# Mutating a nanobody against a bacterial DUF2384 protein

The binder covered a largely helical surface of a bacterial DUF2384 domain-containing protein, where acidic and amide side chains lay among leucines, a tyrosine and two arginines. The structures and binding effects described here were computed, and none was measured.

Target: MQAAEKAILMVGNKLGLNLSEVAAALNVHPRTVYRYKNHESVPSPDVRDRLGKLREISQLLTEVFVDQEAQLDWLYGSVPMLLGQRPIDKIRKGELDEVISILAGIHSGAFA

Starting nanobody: EVQLVESGGGLVQAGGSLRLSCVASGITEDSYVMAWYRQPPGNERDWVATIVNEGTNYADSVKGRFTVSRDNAKNTLYLQMNSLEPEDTATYYCWDRYNRIWGQGTLVTVSS

Predicted starting complex, target first:
Amino acid sequence: MQAAEKAILMVGNKLGLNLSEVAAALNVHPRTVYRYKNHESVPSPDVRDRLGKLREISQLLTEVFVDQEAQLDWLYGSVPMLLGQRPIDKIRKGELDEVISILAGIHSGAFA
Amino acid sequence: EVQLVESGGGLVQAGGSLRLSCVASGITEDSYVMAWYRQPPGNERDWVATIVNEGTNYADSVKGRFTVSRDNAKNTLYLQMNSLEPEDTATYYCWDRYNRIWGQGTLVTVSS
């Protein structure tokens, strides 16, 4: 209920995504995100899972990088492990697992 | 194509205030990840403040004195600078992180 609204706002602010882009990352129509915010719908298990993944990305960024500018540099920069693609563009397409895997690898020291 | 034009710079006495503007044109969707940087004479360009969707963050040296804000209706980013110090003397630039576009800069000179 309120948890979905808070999570949507938090990830949008953290990752620089407007509501339409958050909807794309969650694989839902933007109108559905407005319904979650207005407490007119409850997210399905699949949407909650994807929202959980966006929250995990946000948390890993904080754990891996020293400050917000470093987090944004990584998100909006070309990353060799993504074949030069930008993590933010993968997130906008809803391709969240690949981004999580890379961040988790960095966090654990597997890629360092 | 995105273009950024800063304005509002000038000469001000220490303790004074200035408000910088950065007008964006050519944006097809709102750019939610923008920042202010500054370049003191003879020095490197330093980060000042970032606005990410609805969130803001500041360099320690300007916290409490500077406020970044946005007027989406005017496609304009602002930097309100209060309690100015001679060390704030610099050319101030706005930055659109997603489009990787810098403005041309506006000079701020703070005299003692």

Residues were numbered sequentially along each chain, without an antibody numbering scheme. At the start, the binder's CDR1 and CDR2 met the target around N13 to N18, and framework residue W47 lay against target E69. CDR3 reached from E69 across L72 and Y76 to R92. Each step mutated the best design so far, called the parent, and was compared with it.

## Step 1: V52I and G55S

Both mutations were in CDR2. Binder V52 only grazed target N13, K14, G16, Q68 and L72, and G55 had no steady contact. The variant was predicted to bind worse than the parent. It had no reliable pose, so new contacts could not be assigned. Added bulk or lost glycine flexibility may have disturbed the loop, but the two were not separated.

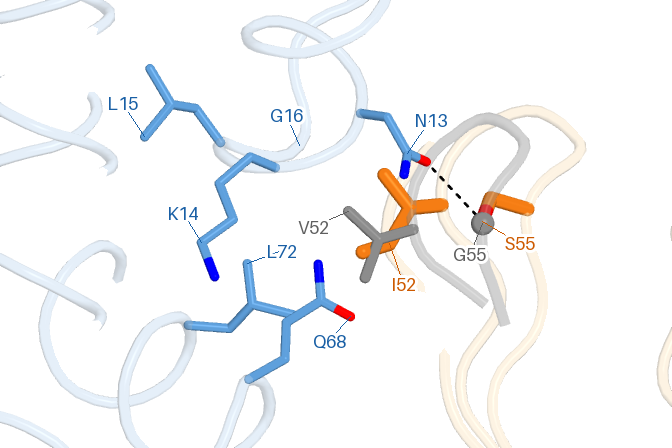
V52I and G55S near target N13, G16, Q68 and L72, with old side chains gray, new ones orange and target residues blue. Each close-up shows one of several predicted models, with close polar atoms joined by dashes; the text goes by what most predictions agree on, which may be fewer bonds.

## Step 2: Y98F

Y98, in the binder's CDR3, packed against target Y76, R86, I88 and R92. It hydrogen-bonded to D89 and R92, and through its backbone to R86. With phenylalanine there, predicted affinity fell, and the binding mode became uncertain. Only the hydroxyl had been removed, which suggested that its hydrogen bonding mattered in this partly charged patch.

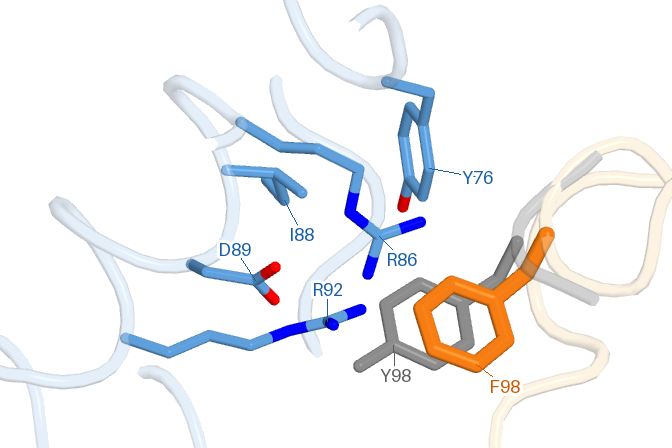
Y98F with target Y76, R86, I88, D89 and R92.

## Step 3: V52Y and N57L

Two lightly engaged CDR2 residues were replaced: V52, at the edge of target N13, K14, G16, Q68 and L72, and N57, which brushed Q68. The pair was inferior by the score and could not be placed with confidence. Either the large ring or the loss of a polar amide could have been responsible.

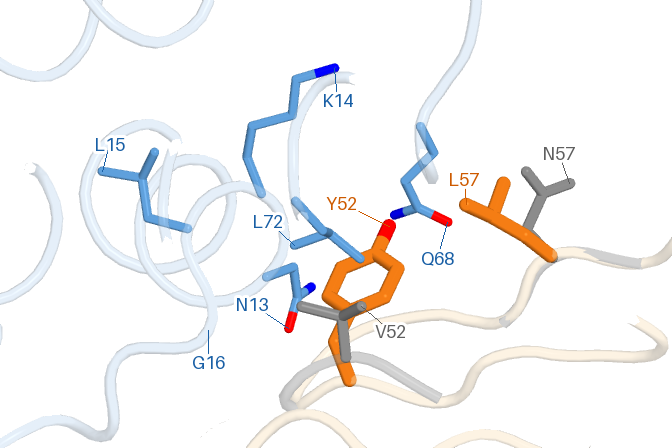
The V52Y and N57L variant laid onto the parent's pose, near target N13, G16, Q68 and L72.

## Step 4: V52Y

Tyrosine alone now replaced binder V52, with its faint contacts around target G16 and L72. Predicted affinity fell, and no dependable pose emerged. V52Y was therefore unfavorable without N57L. Light contact did not necessarily mean spare room, and the ring may have crowded the site.

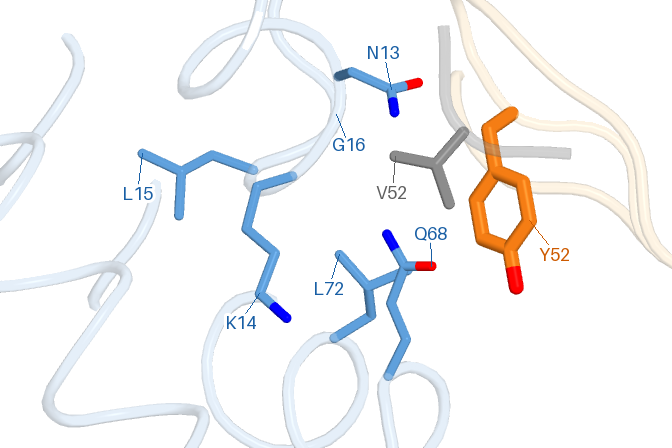
V52Y beside target N13, K14, G16, Q68 and L72.

## Step 5: R97M

Binder R97, in CDR3, formed salt bridges with target E69 and D73 while resting on L72 and Y76. The methionine variant was predicted to bind worse, and its placement was unresolved. Methionine kept a long, nonpolar chain but probably left the acidic edge of this site without a hydrogen-bond donor.

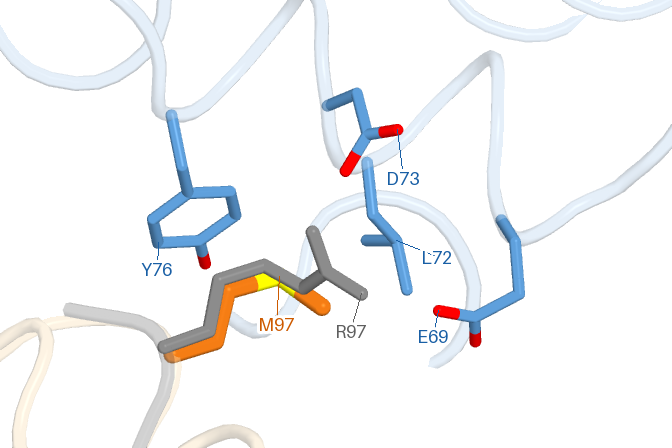
R97M laid onto the parent's pose, with target E69, L72, D73 and Y76.

## Step 6: N57Q

This mutation lengthened binder N57, which just reached target Q68, by one methylene. The result was inferior by the score, with no trustworthy model of the complex. The parent's slight contact did little to explain this, though the exact reach of the amide may have mattered.

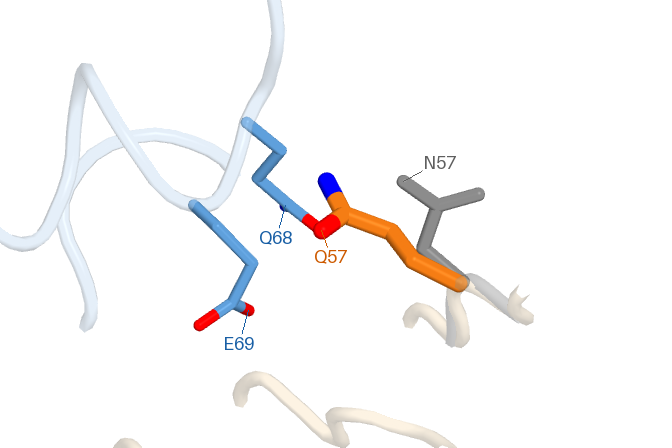
N57Q laid onto the parent's pose, near target Q68 and E69.

## Step 7: Y98E

Glutamate replaced binder Y98, which lay against target Y76, R86, I88 and R92 and hydrogen-bonded to R86, D89 and R92. Predicted affinity fell, and the pose was uncertain. An acid could in principle pair with the arginines, but it removed the ring's packing surface and may have been repelled by D89.

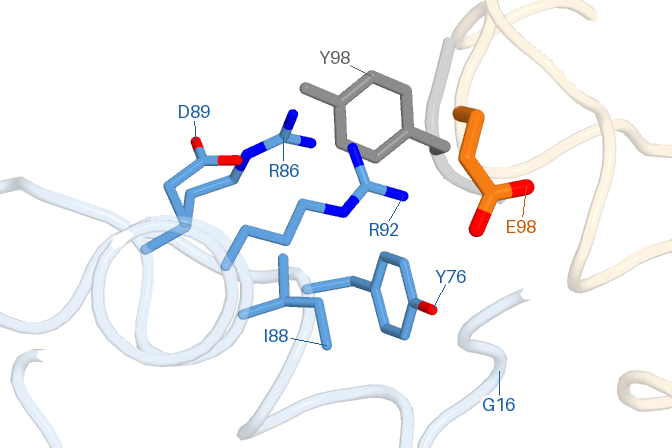
Y98E laid onto the parent's pose, among target Y76, R86, I88, D89 and R92.

## Step 8: V52N and R100Q

Binder V52 skimmed the target near G16 and L72. R100, in CDR3, hydrogen-bonded to the backbone of target Y76 and sat close to the like charge of R86. The double mutant was predicted to bind worse and gave no convincing pose. Any relief of repulsion was apparently outweighed, although the cost could not be assigned to either mutation.

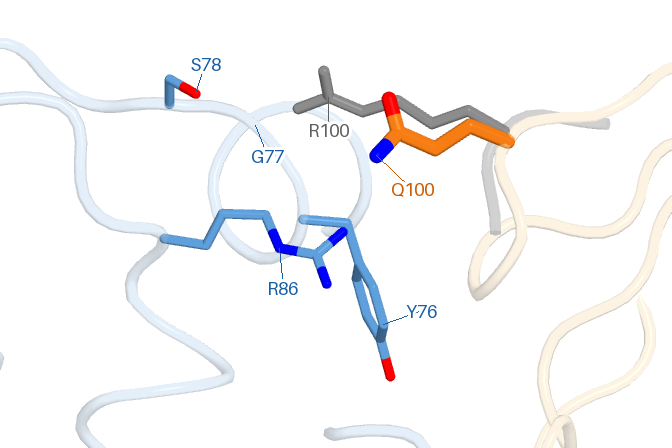
R100Q laid onto the parent's pose, near target Y76, G77, S78 and R86.

## Step 9: N53S and Y98F

Binder N53, in CDR2, packed against target N13 and hydrogen-bonded to it and to the L17 backbone. Y98 held its contacts with target Y76, R86, I88, D89 and R92. Changing both proved inferior by the score, with no settled placement. Serine may have been too short for both bonds, but Y98F was already unfavorable alone, so the effect of N53S remained unknown.

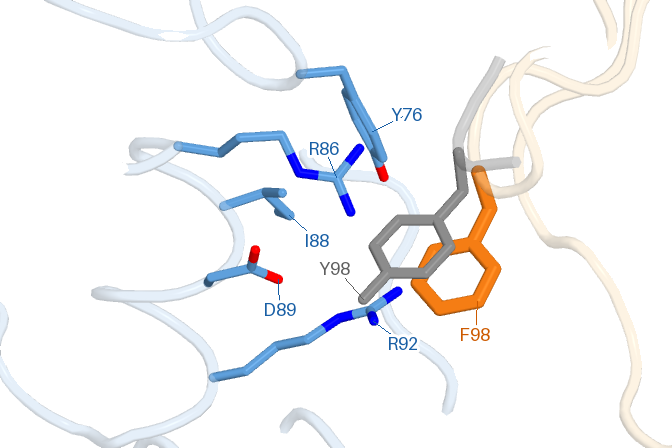
Y98F laid onto the parent's pose, with target Y76, R86, I88, D89 and R92.

## Step 10: T50N

Binder T50, at the start of CDR2, hydrogen-bonded to target E69. With asparagine in its place, predicted affinity rose sharply, and T50N was carried forward.

N50 hydrogen-bonded to both Q68 and E69. Its amide reached farther than threonine's hydroxyl and offered both donor and acceptor groups, which likely suited these adjacent polar residues. Elsewhere, binder N53 gained packing against target G16 and L17, while R100 lost both its bond to the Y76 backbone and its closeness to R86.

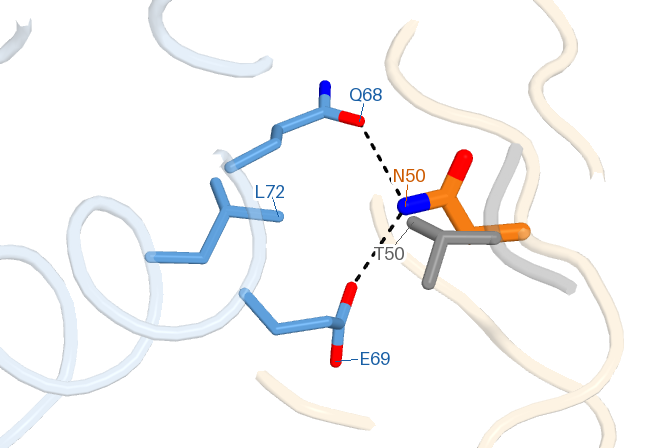
T50N with target Q68, E69 and L72.

## Step 11: G55N and R97W

In the T50N parent, binder G55 lightly touched target N13. R97 still paired with target E69 and D73 and lay over L72 and Y76. The variant was predicted to bind far worse and lacked a reliable pose. Tryptophan may have been too bulky or poorly oriented for the acids, but losing the glycine could also have been responsible.

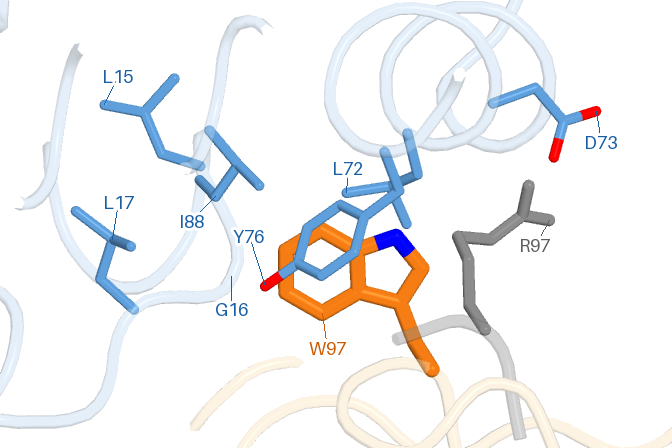
R97W near target G16, L72, D73, Y76 and I88.

## Step 12: R97Y

Tyrosine replaced binder R97, with its salt bridges to target E69 and D73 and its packing against L72 and Y76. This design was superior by the score and became the parent, carrying T50N and R97Y.

Y97 hydrogen-bonded to E69 and packed against E69, L72 and Y76. Neighboring binder Y98 gained packing on target D89 and lost its bond to R92. A positive charge was evidently not required at 97. The ring probably fitted the nonpolar surface well while the hydroxyl supplied a donor for E69, which methionine had lacked.

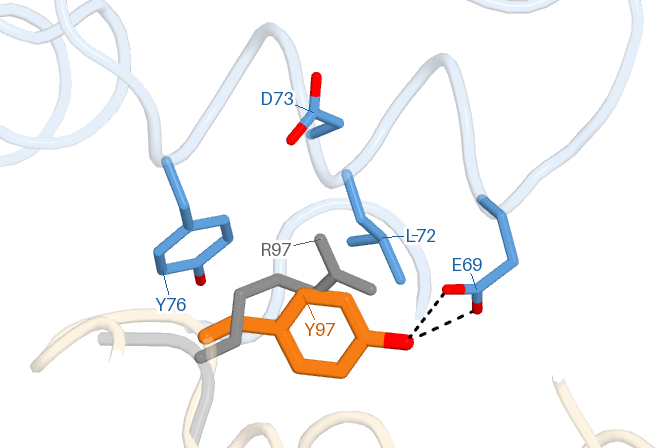
R97Y with target E69, L72, D73 and Y76.

## Step 13: E29R and V33A

Both mutations were in CDR1. Binder E29 made only glancing contact with target E21, and V33 packed against G16 and Y76. Predicted affinity rose, and both mutations were kept.

R29 had no steady contact, and A33 retained only the packing on Y76. Binder D30, however, now packed against target R92 and formed a salt bridge with it, while also approaching the like charge of E21. A shift of the loop may have explained the gain, but neither mutation was tested alone.

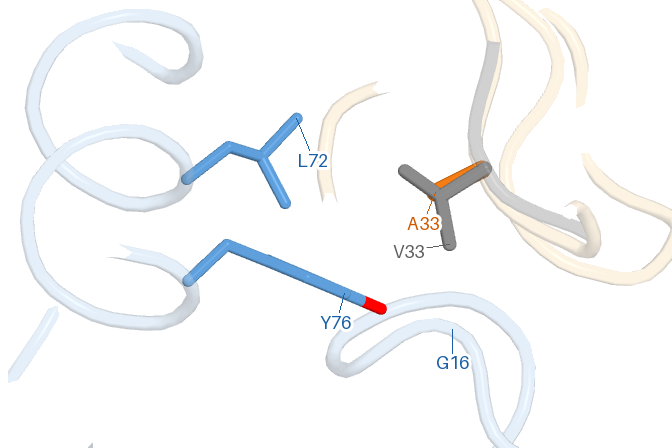
V33A near target G16, L72 and Y76.

## Step 14: N57L

In the parent, now carrying E29R, V33A, T50N and R97Y, binder N57 packed against target Q68 and hydrogen-bonded to it. The leucine variant was far inferior by the score, and its pose was doubtful. Leucine was similar in size but could not replace that bond. Together with N57Q, this suggested a preference for a short amide.

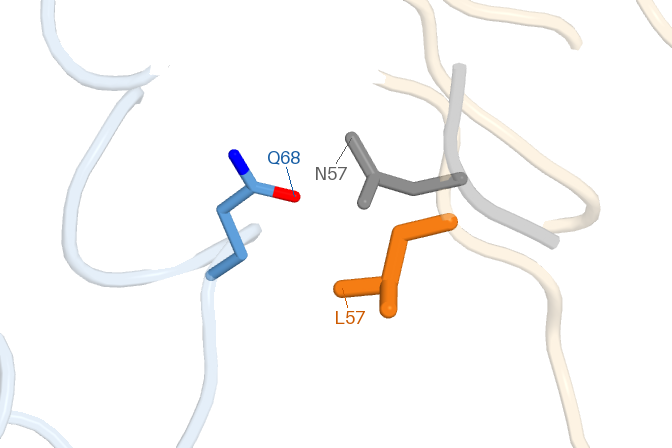
N57L beside target Q68.

## Step 15: N99R

Binder N99, in CDR3, had no lasting contact with the target. With arginine there, predicted affinity fell steeply, and the binder could not be confidently placed. The contacts did not explain this; an effect on the loop holding Y97 and Y98 was one possibility.

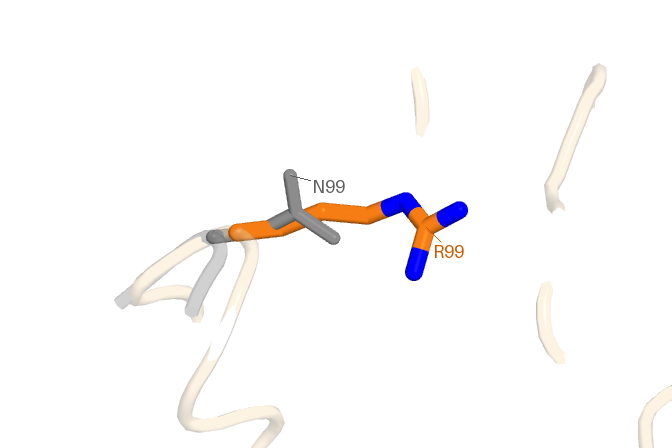
N99R laid onto the parent's pose, with no target residue close enough to be drawn.

## Step 16: R100W

By this stage, binder R100 formed a salt bridge with target D73 and packed against G77. The tryptophan variant was predicted to bind much worse, with no clear binding mode. A bulky neutral ring could not keep the charge pairing, which may have mattered more once residue 97 no longer engaged D73.

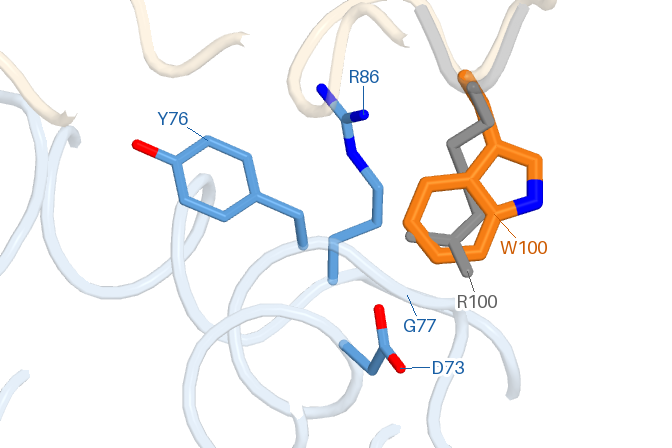
R100W near target D73, Y76, G77 and R86.

## Step 17: Y98M

Binder Y98 now packed against target Y76, R86, I88 and D89, hydrogen-bonding to D89 and, through its backbone, to R86. Methionine made the design markedly inferior by the score and left the pose undetermined. As with phenylalanine and glutamate, the likely problem was that it could not supply both a flat ring and a hydroxyl.

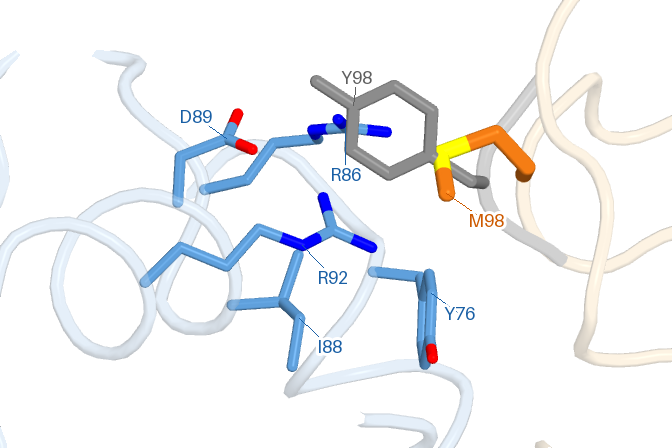
Y98M with target Y76, R86, I88, D89 and R92.

## Step 18: N50T

This mutation restored the starting threonine in place of binder N50, which hydrogen-bonded to target Q68 and E69. Predicted affinity fell substantially.

T50 only grazed Q68 and L72. Binder D30 lost its packing and salt bridge with target R92, and binder Y32 lost a hydrogen bond to N18. New contacts from binder S31, Y37 and Y98 to target N18, E69 and R86, respectively, did not compensate. The reversal supported the view that the amide at 50 helped position the wider interface.

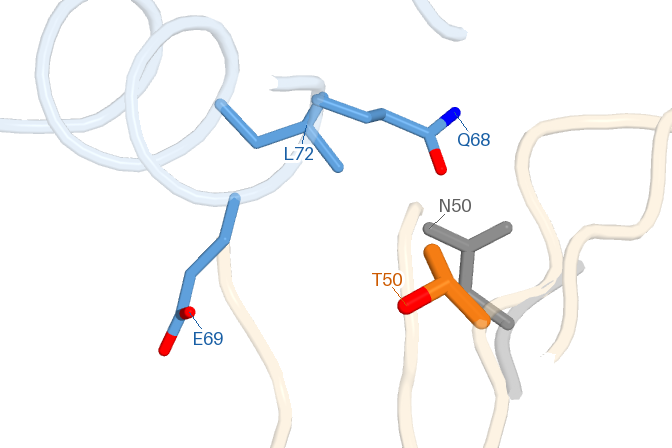
N50T with target Q68, E69 and L72.

## The final design

The best design came from step 13 and carried E29R, V33A, T50N and R97Y. It was predicted to bind far better than the starting nanobody, with a confidently modelled interface.

Final nanobody: EVQLVESGGGLVQAGGSLRLSCVASGITRDSYAMAWYRQPPGNERDWVANIVNEGTNYADSVKGRFTVSRDNAKNTLYLQMNSLEPEDTATYYCWDYYNRIWGQGTLVTVSS

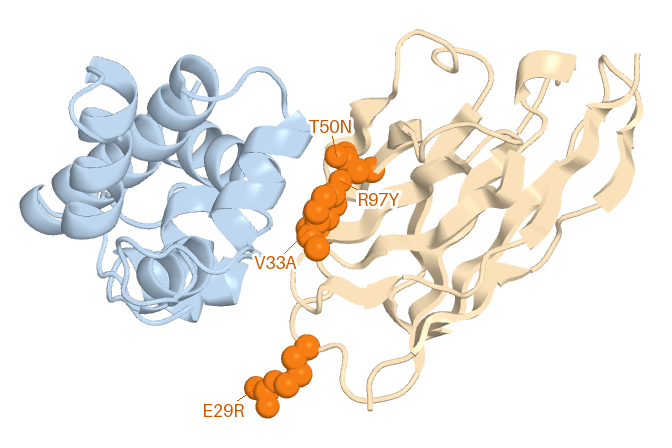
The final complex, with the target pale blue, the binder pale orange and side chains that differ from the start as orange spheres.

## What the predictions favored

Around target Q68 and E69, the predictions favored precisely placed hydrogen-bonding groups. Binder N50 had the strongest support, since introducing it and removing it had large, opposite effects. N57 supplied another short amide for Q68, and framework residues Y37 and W47 also bonded to E69.

Across target L72, Y76 and I88, they favored aromatic rings with polar tips: binder Y97, which reached E69, and Y98, which reached D89. Beside these, a positively charged R100 suited target D73.

The remaining contacts were less directly tested. Binder N53 fitted against target G12, N13, G16 and L17, the E54 backbone bonded to N13, Y32 engaged N18, and D30 paired with R92. R29 and A33 were supported only as a pair.

The predictions argued against replacing Y98, putting methionine at 97, and using leucine or glutamine at 57. They also disfavored large side chains such as tyrosine at 52, arginine at 99 and tryptophan at 100, even where the original residue made little or no contact. Overall, they favored packing that kept a polar partner for the target's acids and amides.